Scientist: The target is an immunity protein 35 domain-containing protein from Chitinophagaceae. The site spans its N-terminal helix and a nearby loop and strand, and the binder is a nanobody, numbered sequentially along its chain.

Target: MITREDAIKIADEYLKSKSEKSKYEFVLLTDAIKEFEYGWIFFYQNKKYLETGDEMHLLGGNGPIVVNKFDGSIFKLGTARKPGYYIEEYIKLMGLKD

Starting nanobody: EVQLVESGGGLVQPGGSLRLSCAASGYIFNINIMGWYRQAPGKGREFVAAILRSGYAFYADSVKGRFTISRDNSKNTVYLQMNSLRAEDTAVYYCAAREWENPLGAYWGQGTQVTVSS

Folding the sequences together gives this model.
Amino acid sequence: MITREDAIKIADEYLKSKSEKSKYEFVLLTDAIKEFEYGWIFFYQNKKYLETGDEMHLLGGNGPIVVNKFDGSIFKLGTARKPGYYIEEYIKLMGLKD
Amino acid sequence: EVQLVESGGGLVQPGGSLRLSCAASGYIFNINIMGWYRQAPGKGREFVAAILRSGYAFYADSVKGRFTISRDNSKNTVYLQMNSLRAEDTAVYYCAAREWENPLGAYWGQGTQVTVSS
Repeated sequence: MITREDAIKIADEYLKSKSEKSKYEFVLLTDAIKEFEYGWIFFYQNKKYLETGDEMHLLGGNGPIVVNKFDGSIFKLGTARKPGYYIEEYIKLMGLKD
Repeated sequence: EVQLVESGGGLVQPGGSLRLSCAASGYIFNINIMGWYRQAPGKGREFVAAILRSGYAFYADSVKGRFTISRDNSKNTVYLQMNSLRAEDTAVYYCAAREWENPLGAYWGQGTQVTVSS
């Protein structure tokens, strides 16, 4: 299994890549990392919102990402439903691959 | 289309070393992660090691401290230095390449055999 620190580096590099393709600078919410059976769930936000508190910078469609603890692969969760729904879908998908 | 060619497999005694190479060619601009998986007879394919475009490397627990992944940007080639080899490292080793946001998933090489035997 990879470490939590590996997963943070992977998620951070993904967000840097995502930021380069957009007008926003995305940053991890490191205090909100959740561990589960297959890895870690990472949340992120616009840096300007975190710095200013101005809701005009608040991201609305920033679904969390999963980093798999066994191979470091990234899976982006959807935003149309609550996060728990997509996490259950991911767990089912990983169970079928076993 | 991306093509991956592995090389460097072979027969080695326990405690020995091998260096695998994986050369990527074709439309490689969007490849952000390259790595190695392995499959032993009668077992599923398992993750070994990977390296990000930035150079950050990460490893499965079973190979940490023994294997080192590296990249040569000028040749679009990734290497796996395998030291202190054991019988349980015997497998076909596959190179893989991934794009962050490509729904097509990973590109795979054809595999190279590594056999660790007395």

How do they meet?

Colleague: These structures and outcomes are computed predictions, plausible but untested by measurement. The binder's CDR2 lies against target Ile2, Asp6, Lys9, Ile10 and Glu13. Its framework meets target Phe70 and Asp71, and CDR3 reaches target Tyr14 and Ile74.

Scientist: Binder Ile28, in CDR1, has no lasting contact with the target. Would p.Ile28Thr strengthen binding?

Colleague: No, predicted binding stays about the same. Threonine makes no lasting contact either, which may explain why. The starting design remains the parent, the best so far, on which the next variant is built.

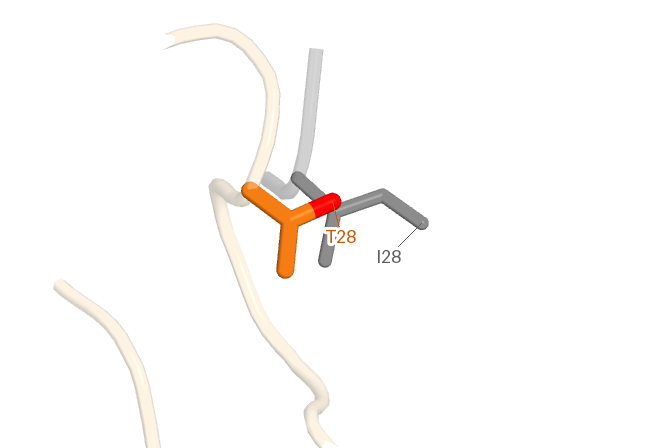
The p.Ile28Thr mutation, old side chain gray and new orange; target residues, blue in close-ups, are too distant to appear. Each close-up shows one of several predicted models, with close polar atoms joined by dashes; the text counts only contacts that most of the models share.

Scientist: Binder Asn30, also in CDR1, is likewise off the interface. How does p.Asn30Ser compare with the parent?

Colleague: It is predicted to fare better and becomes the parent. Ser30 stays off the target, but the backbone of binder Pro103 gains a hydrogen bond to target Lys97. The effect may be indirect, through loop shape.

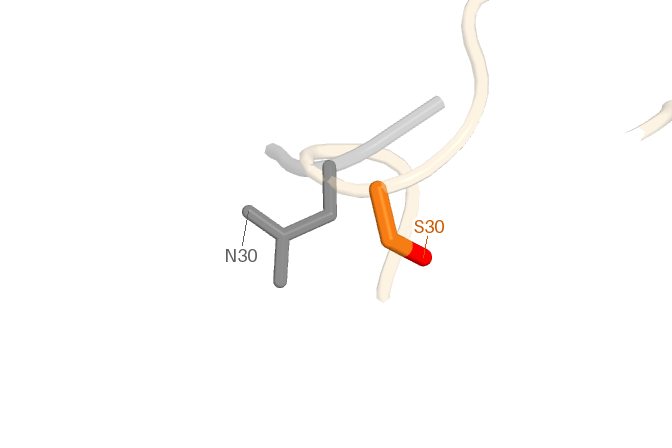
The p.Asn30Ser mutation, with no target residue near enough to draw.

Scientist: Binder Arg53 in CDR2 hydrogen-bonds through its backbone to target Glu13, and Leu104 in CDR3 rests against target Leu93 and Lys97. Would you expect p.Arg53Lys/p.Leu104Pro to destabilise the complex?

Colleague: No, the complex is predicted to be stabilised, and both mutations are kept. Lys53 retains the backbone bond. Pro104 has no steady contact, and binder Pro103 loses its contacts with target Phe75 and Lys97. Proline might stiffen CDR3, but the contacts don't explain the gain, and neither mutation can be credited alone.

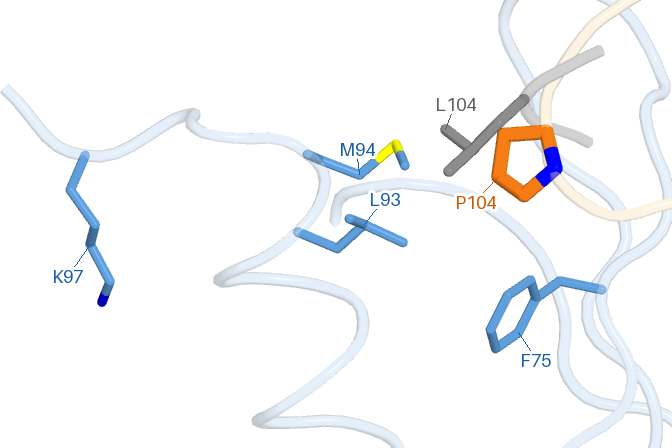
The p.Leu104Pro mutation, with target Phe75, Leu93, Met94 and Lys97.

Scientist: Binder Phe58, in CDR2, sits against target Ile2, Asp6, Ile10 and Gly72. Would p.Phe58Leu make binding stronger?

Colleague: No, it is predicted to weaken greatly, and the nanobody cannot be placed with confidence. Leucine is hydrophobic too, but may cover this patch less well than a broad, flat ring.

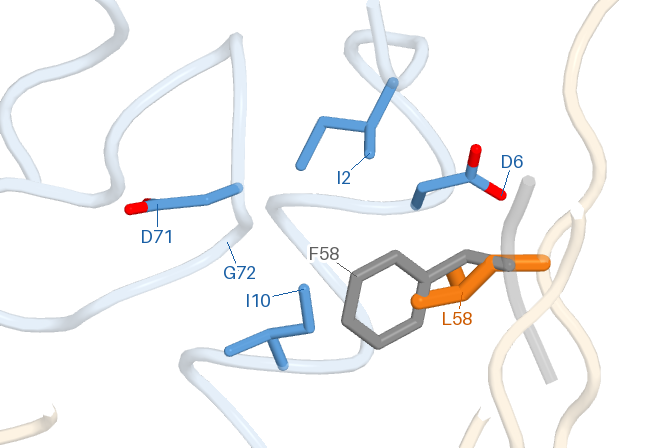
The p.Phe58Leu mutation, with target Ile2, Asp6, Ile10 and Gly72.

Scientist: How does p.Phe58His fare, with a different ring on that same patch?

Colleague: Far worse, in the prediction. His58 still touches target Ile2, Asp6 and Ile10 and hydrogen-bonds to the backbone of target Asp71, while binder Lys53 loses its bond to target Glu13. A smaller, polar ring probably suits the isoleucines poorly.

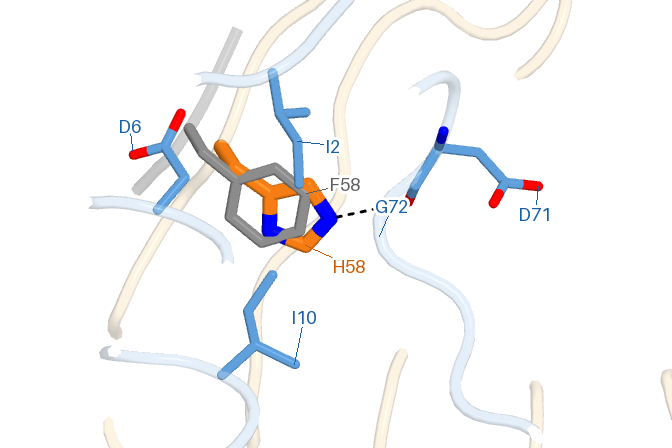
The p.Phe58His mutation, with target Ile2, Asp6, Ile10 and Asp71.

Scientist: In the parent, Arg98 of CDR3 forms a salt bridge with target Asp71. Would p.Arg98Leu destabilise the complex?

Colleague: Yes, the predicted destabilisation is large. Leu98 has no lasting contact, and binder Tyr37 also loses its hydrogen bond to target Asp71. That carboxylate is probably left short of polar partners.

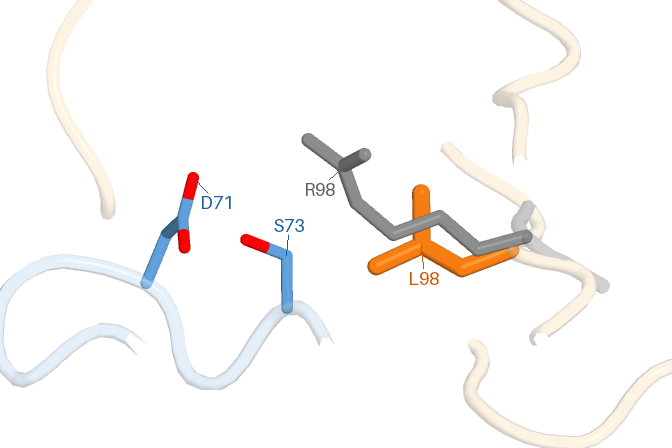
The p.Arg98Leu mutation, with target Asp71 and Ser73.

Scientist: Binder Leu52, in CDR2, leans on target Ile10 and Glu13. With p.Leu52Ile, would binding get stronger?

Colleague: No, it is expected to stay about the same, so the parent stands. Ile52 touches the same residues. Binder Asp61, Lys64 and Arg98 gain contacts with target Met1, Asp6 and Ser73, respectively, while binder Lys53 and Ser54 lose their backbone bonds to target Glu13. These changes may cancel out.

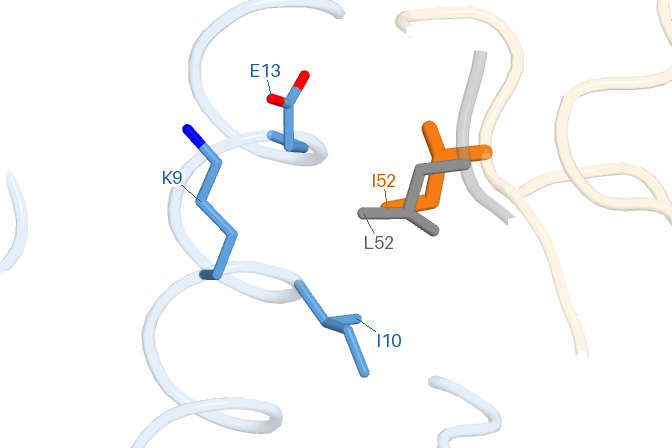
The p.Leu52Ile mutation, with target Lys9, Ile10 and Glu13.

Scientist: Binder Phe58 touches the target's acidic Asp6 as well as its isoleucines. How does p.Phe58Lys compare?

Colleague: It is predicted to fare far worse, with no reliable binding arrangement. Burying a charge beside target Ile2 and Ile10 probably costs more than pairing with Asp6 could repay.

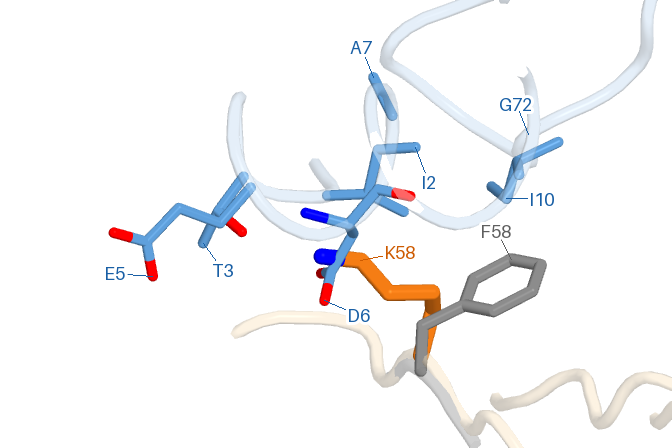
The p.Phe58Lys variant laid onto the parent's pose, with target Ile2, Asp6, Ile10 and Gly72.

Scientist: Would adding a hydroxyl to the ring on that patch, p.Phe58Tyr, destabilise the complex?

Colleague: No, predicted stability is about the same, and phenylalanine stays. Tyr58 covers target Ile2, Asp6 and Ile10 but not Gly72, and binder Lys53 and Ser54 lose their backbone bonds to target Glu13. The six-membered aromatic ring seems to preserve the packing that matters.

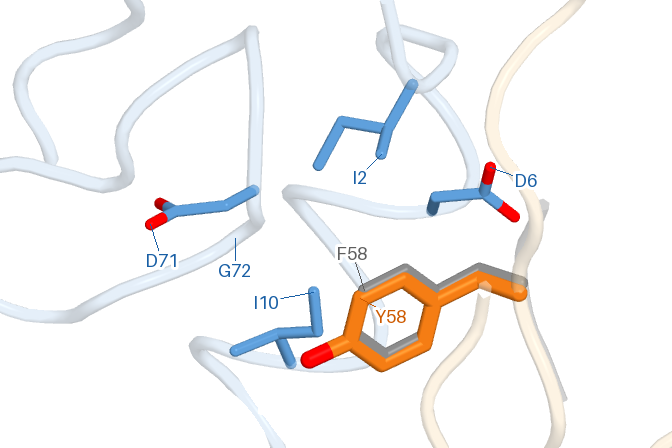
The p.Phe58Tyr mutation, with target Ile2, Asp6, Ile10 and Gly72.

Scientist: Binder Leu52 meets target Ile10 and Glu13, while Tyr56, also in CDR2, lies against target Asp6 and Lys9 and hydrogen-bonds to Asp6. Would p.Leu52Phe/p.Tyr56Phe strengthen binding?

Colleague: No, modelled binding weakens sharply. Phe52 keeps leucine's partners, but Phe56 leaves target Asp6 and rests on Lys9, Ile10 and Glu13. Binder Phe58 also loses target Asp6, and the backbone bonds to Glu13 go, although binder Lys64 gains a salt bridge with Asp6. The missing hydroxyl, the extra bulk at 52, or both could be responsible.

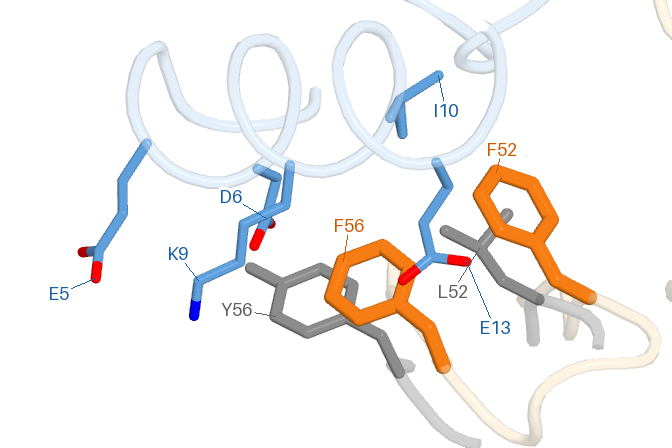
The p.Leu52Phe/p.Tyr56Phe mutations, with target Asp6, Lys9, Ile10 and Glu13.

Scientist: Binder Ile33, in CDR1, only grazes target Gly72. How does p.Ile33Arg fare?

Colleague: It is predicted to fare better and becomes the parent. Arg33 hydrogen-bonds to the backbone of target Asp71 and Gly72, while binder Phe58 gives up Gly72. Arginine's length and hydrogen-bond donors probably suit the backbone carbonyls there, which isoleucine's side chain cannot satisfy.

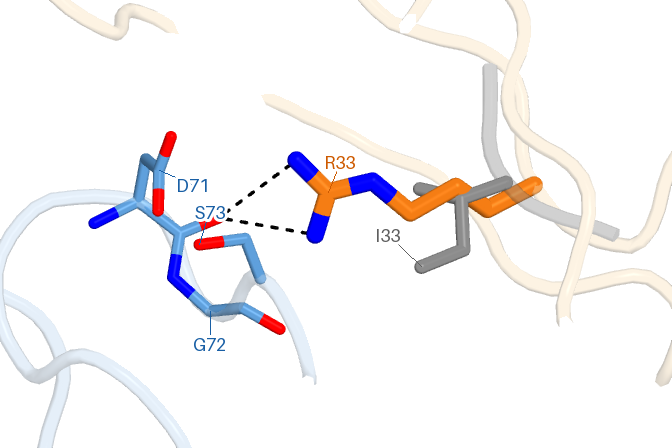
The p.Ile33Arg mutation, with target Asp71, Gly72 and Ser73.

Scientist: Binder Leu52 still rests on target Ile10 and Glu13. Would you expect p.Leu52Asp to destabilise the complex?

Colleague: Yes, severe destabilisation is predicted, and no dependable placement emerges. Aspartate likely removes hydrophobic cover from target Ile10 and repels Glu13.

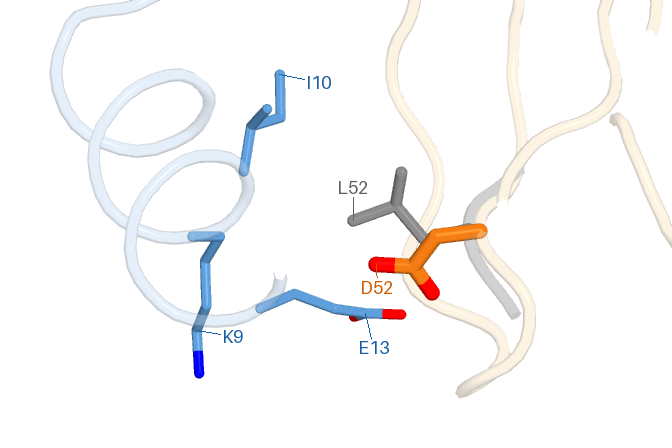
The p.Leu52Asp variant laid onto the parent's pose, with target Lys9, Ile10 and Glu13.

Scientist: Binder Phe58 now contacts target Ile2, Asp6 and Ile10. Would p.Phe58Asn tighten binding?

Colleague: No, predicted binding is far weaker, and the nanobody's position is uncertain. A small, polar amide is probably a poor partner for the isoleucines.

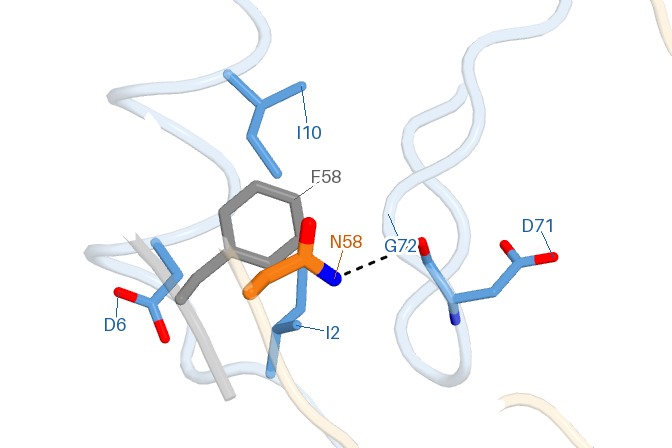
The p.Phe58Asn mutation, with target Ile2, Asp6 and Ile10.

Scientist: Binder Arg33 bonds to the backbone of target Asp71 and Gly72, beside the patch under binder Phe58. How does p.Arg33Lys/p.Phe58His compare with the parent?

Colleague: Far worse, as computed, with no trustworthy structure to read contacts from. Histidine alone is very unfavorable in the earlier parent, so it may explain the drop. The lysine's own effect is unknown.

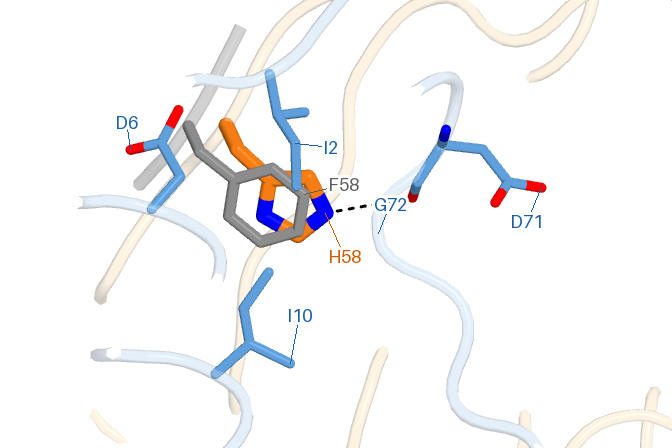
The p.Phe58His mutation, with target Ile2, Asp6, Ile10, Asp71 and Gly72.

Scientist: Would p.Phe58Ile, replacing the ring over target Ile2, Asp6 and Ile10, destabilise the complex?

Colleague: Yes, it is predicted to be less stable. Ile58 touches the same residues, and binder Asp61 gains a hydrogen bond to the backbone of target Met1. A branched side chain may reach the same neighbours without fitting them as closely as the ring.

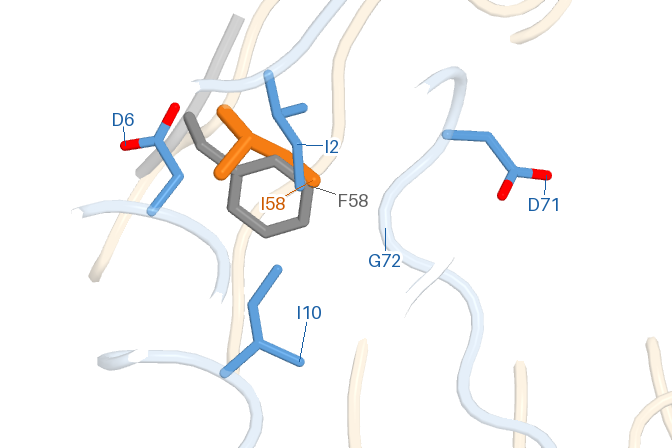
The p.Phe58Ile mutation, with target Ile2, Asp6 and Ile10.

Scientist: If the binder carried p.Leu52Pro, where leucine meets target Ile10 and Glu13, would binding get stronger?

Colleague: No, it is expected to weaken greatly, and the bound arrangement is unclear. Proline is shorter and constrains the backbone, so it may both lose packing and distort CDR2.

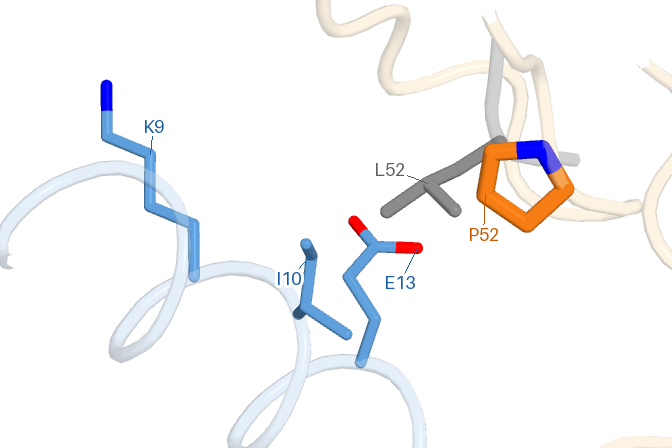
The p.Leu52Pro mutation, with target Lys9, Ile10 and Glu13.

Scientist: Which design is best overall?

Colleague: The one carrying p.Asn30Ser/p.Ile33Arg/p.Arg53Lys/p.Leu104Pro. It is predicted to be far better than the start, with moderate confidence in its interface.

Its sequence: EVQLVESGGGLVQPGGSLRLSCAASGYIFSINRMGWYRQAPGKGREFVAAILKSGYAFYADSVKGRFTISRDNSKNTVYLQMNSLRAEDTAVYYCAAREWENPPGAYWGQGTQVTVSS

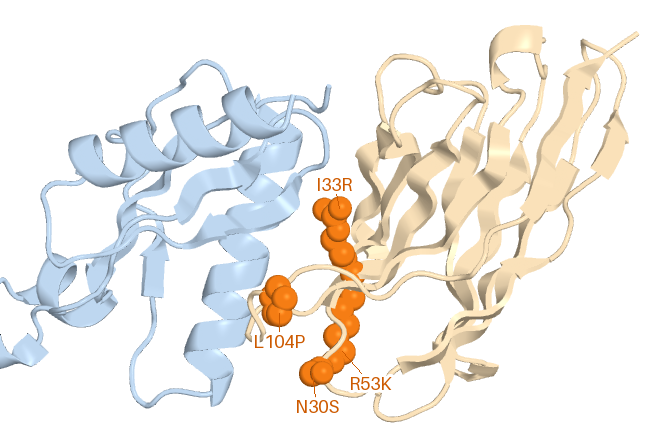
The final complex, target pale blue and binder pale orange, with side chains that differ from the start as orange spheres.

Scientist: What does this target want from a binder?

Colleague: Along the helix, the predictions favor phenylalanine or tyrosine at binder position 58, over target Ile2 and Ile10, and leucine or isoleucine at binder position 52. The best design also keeps binder Tyr56 bonded to target Asp6, binder Lys53 and Ser54 bonded to target Glu13, and binder Trp100 against target Tyr14 and Ile74, though no variant isolates their roles.

Around target Asp71, they favor hydrogen-bond donors and positive charge from the binder: Arg98 for the salt bridge, supported by Tyr37, and Arg33 for the target backbone. Binder Ser30 and the Lys53/Pro104 pair are favored for less evident reasons.

They disfavor polar, charged or aliphatic replacements for the six-membered ring at 58, aspartate or proline at 52, phenylalanines at 52 and 56 together, and trading the charge at 98 for leucine.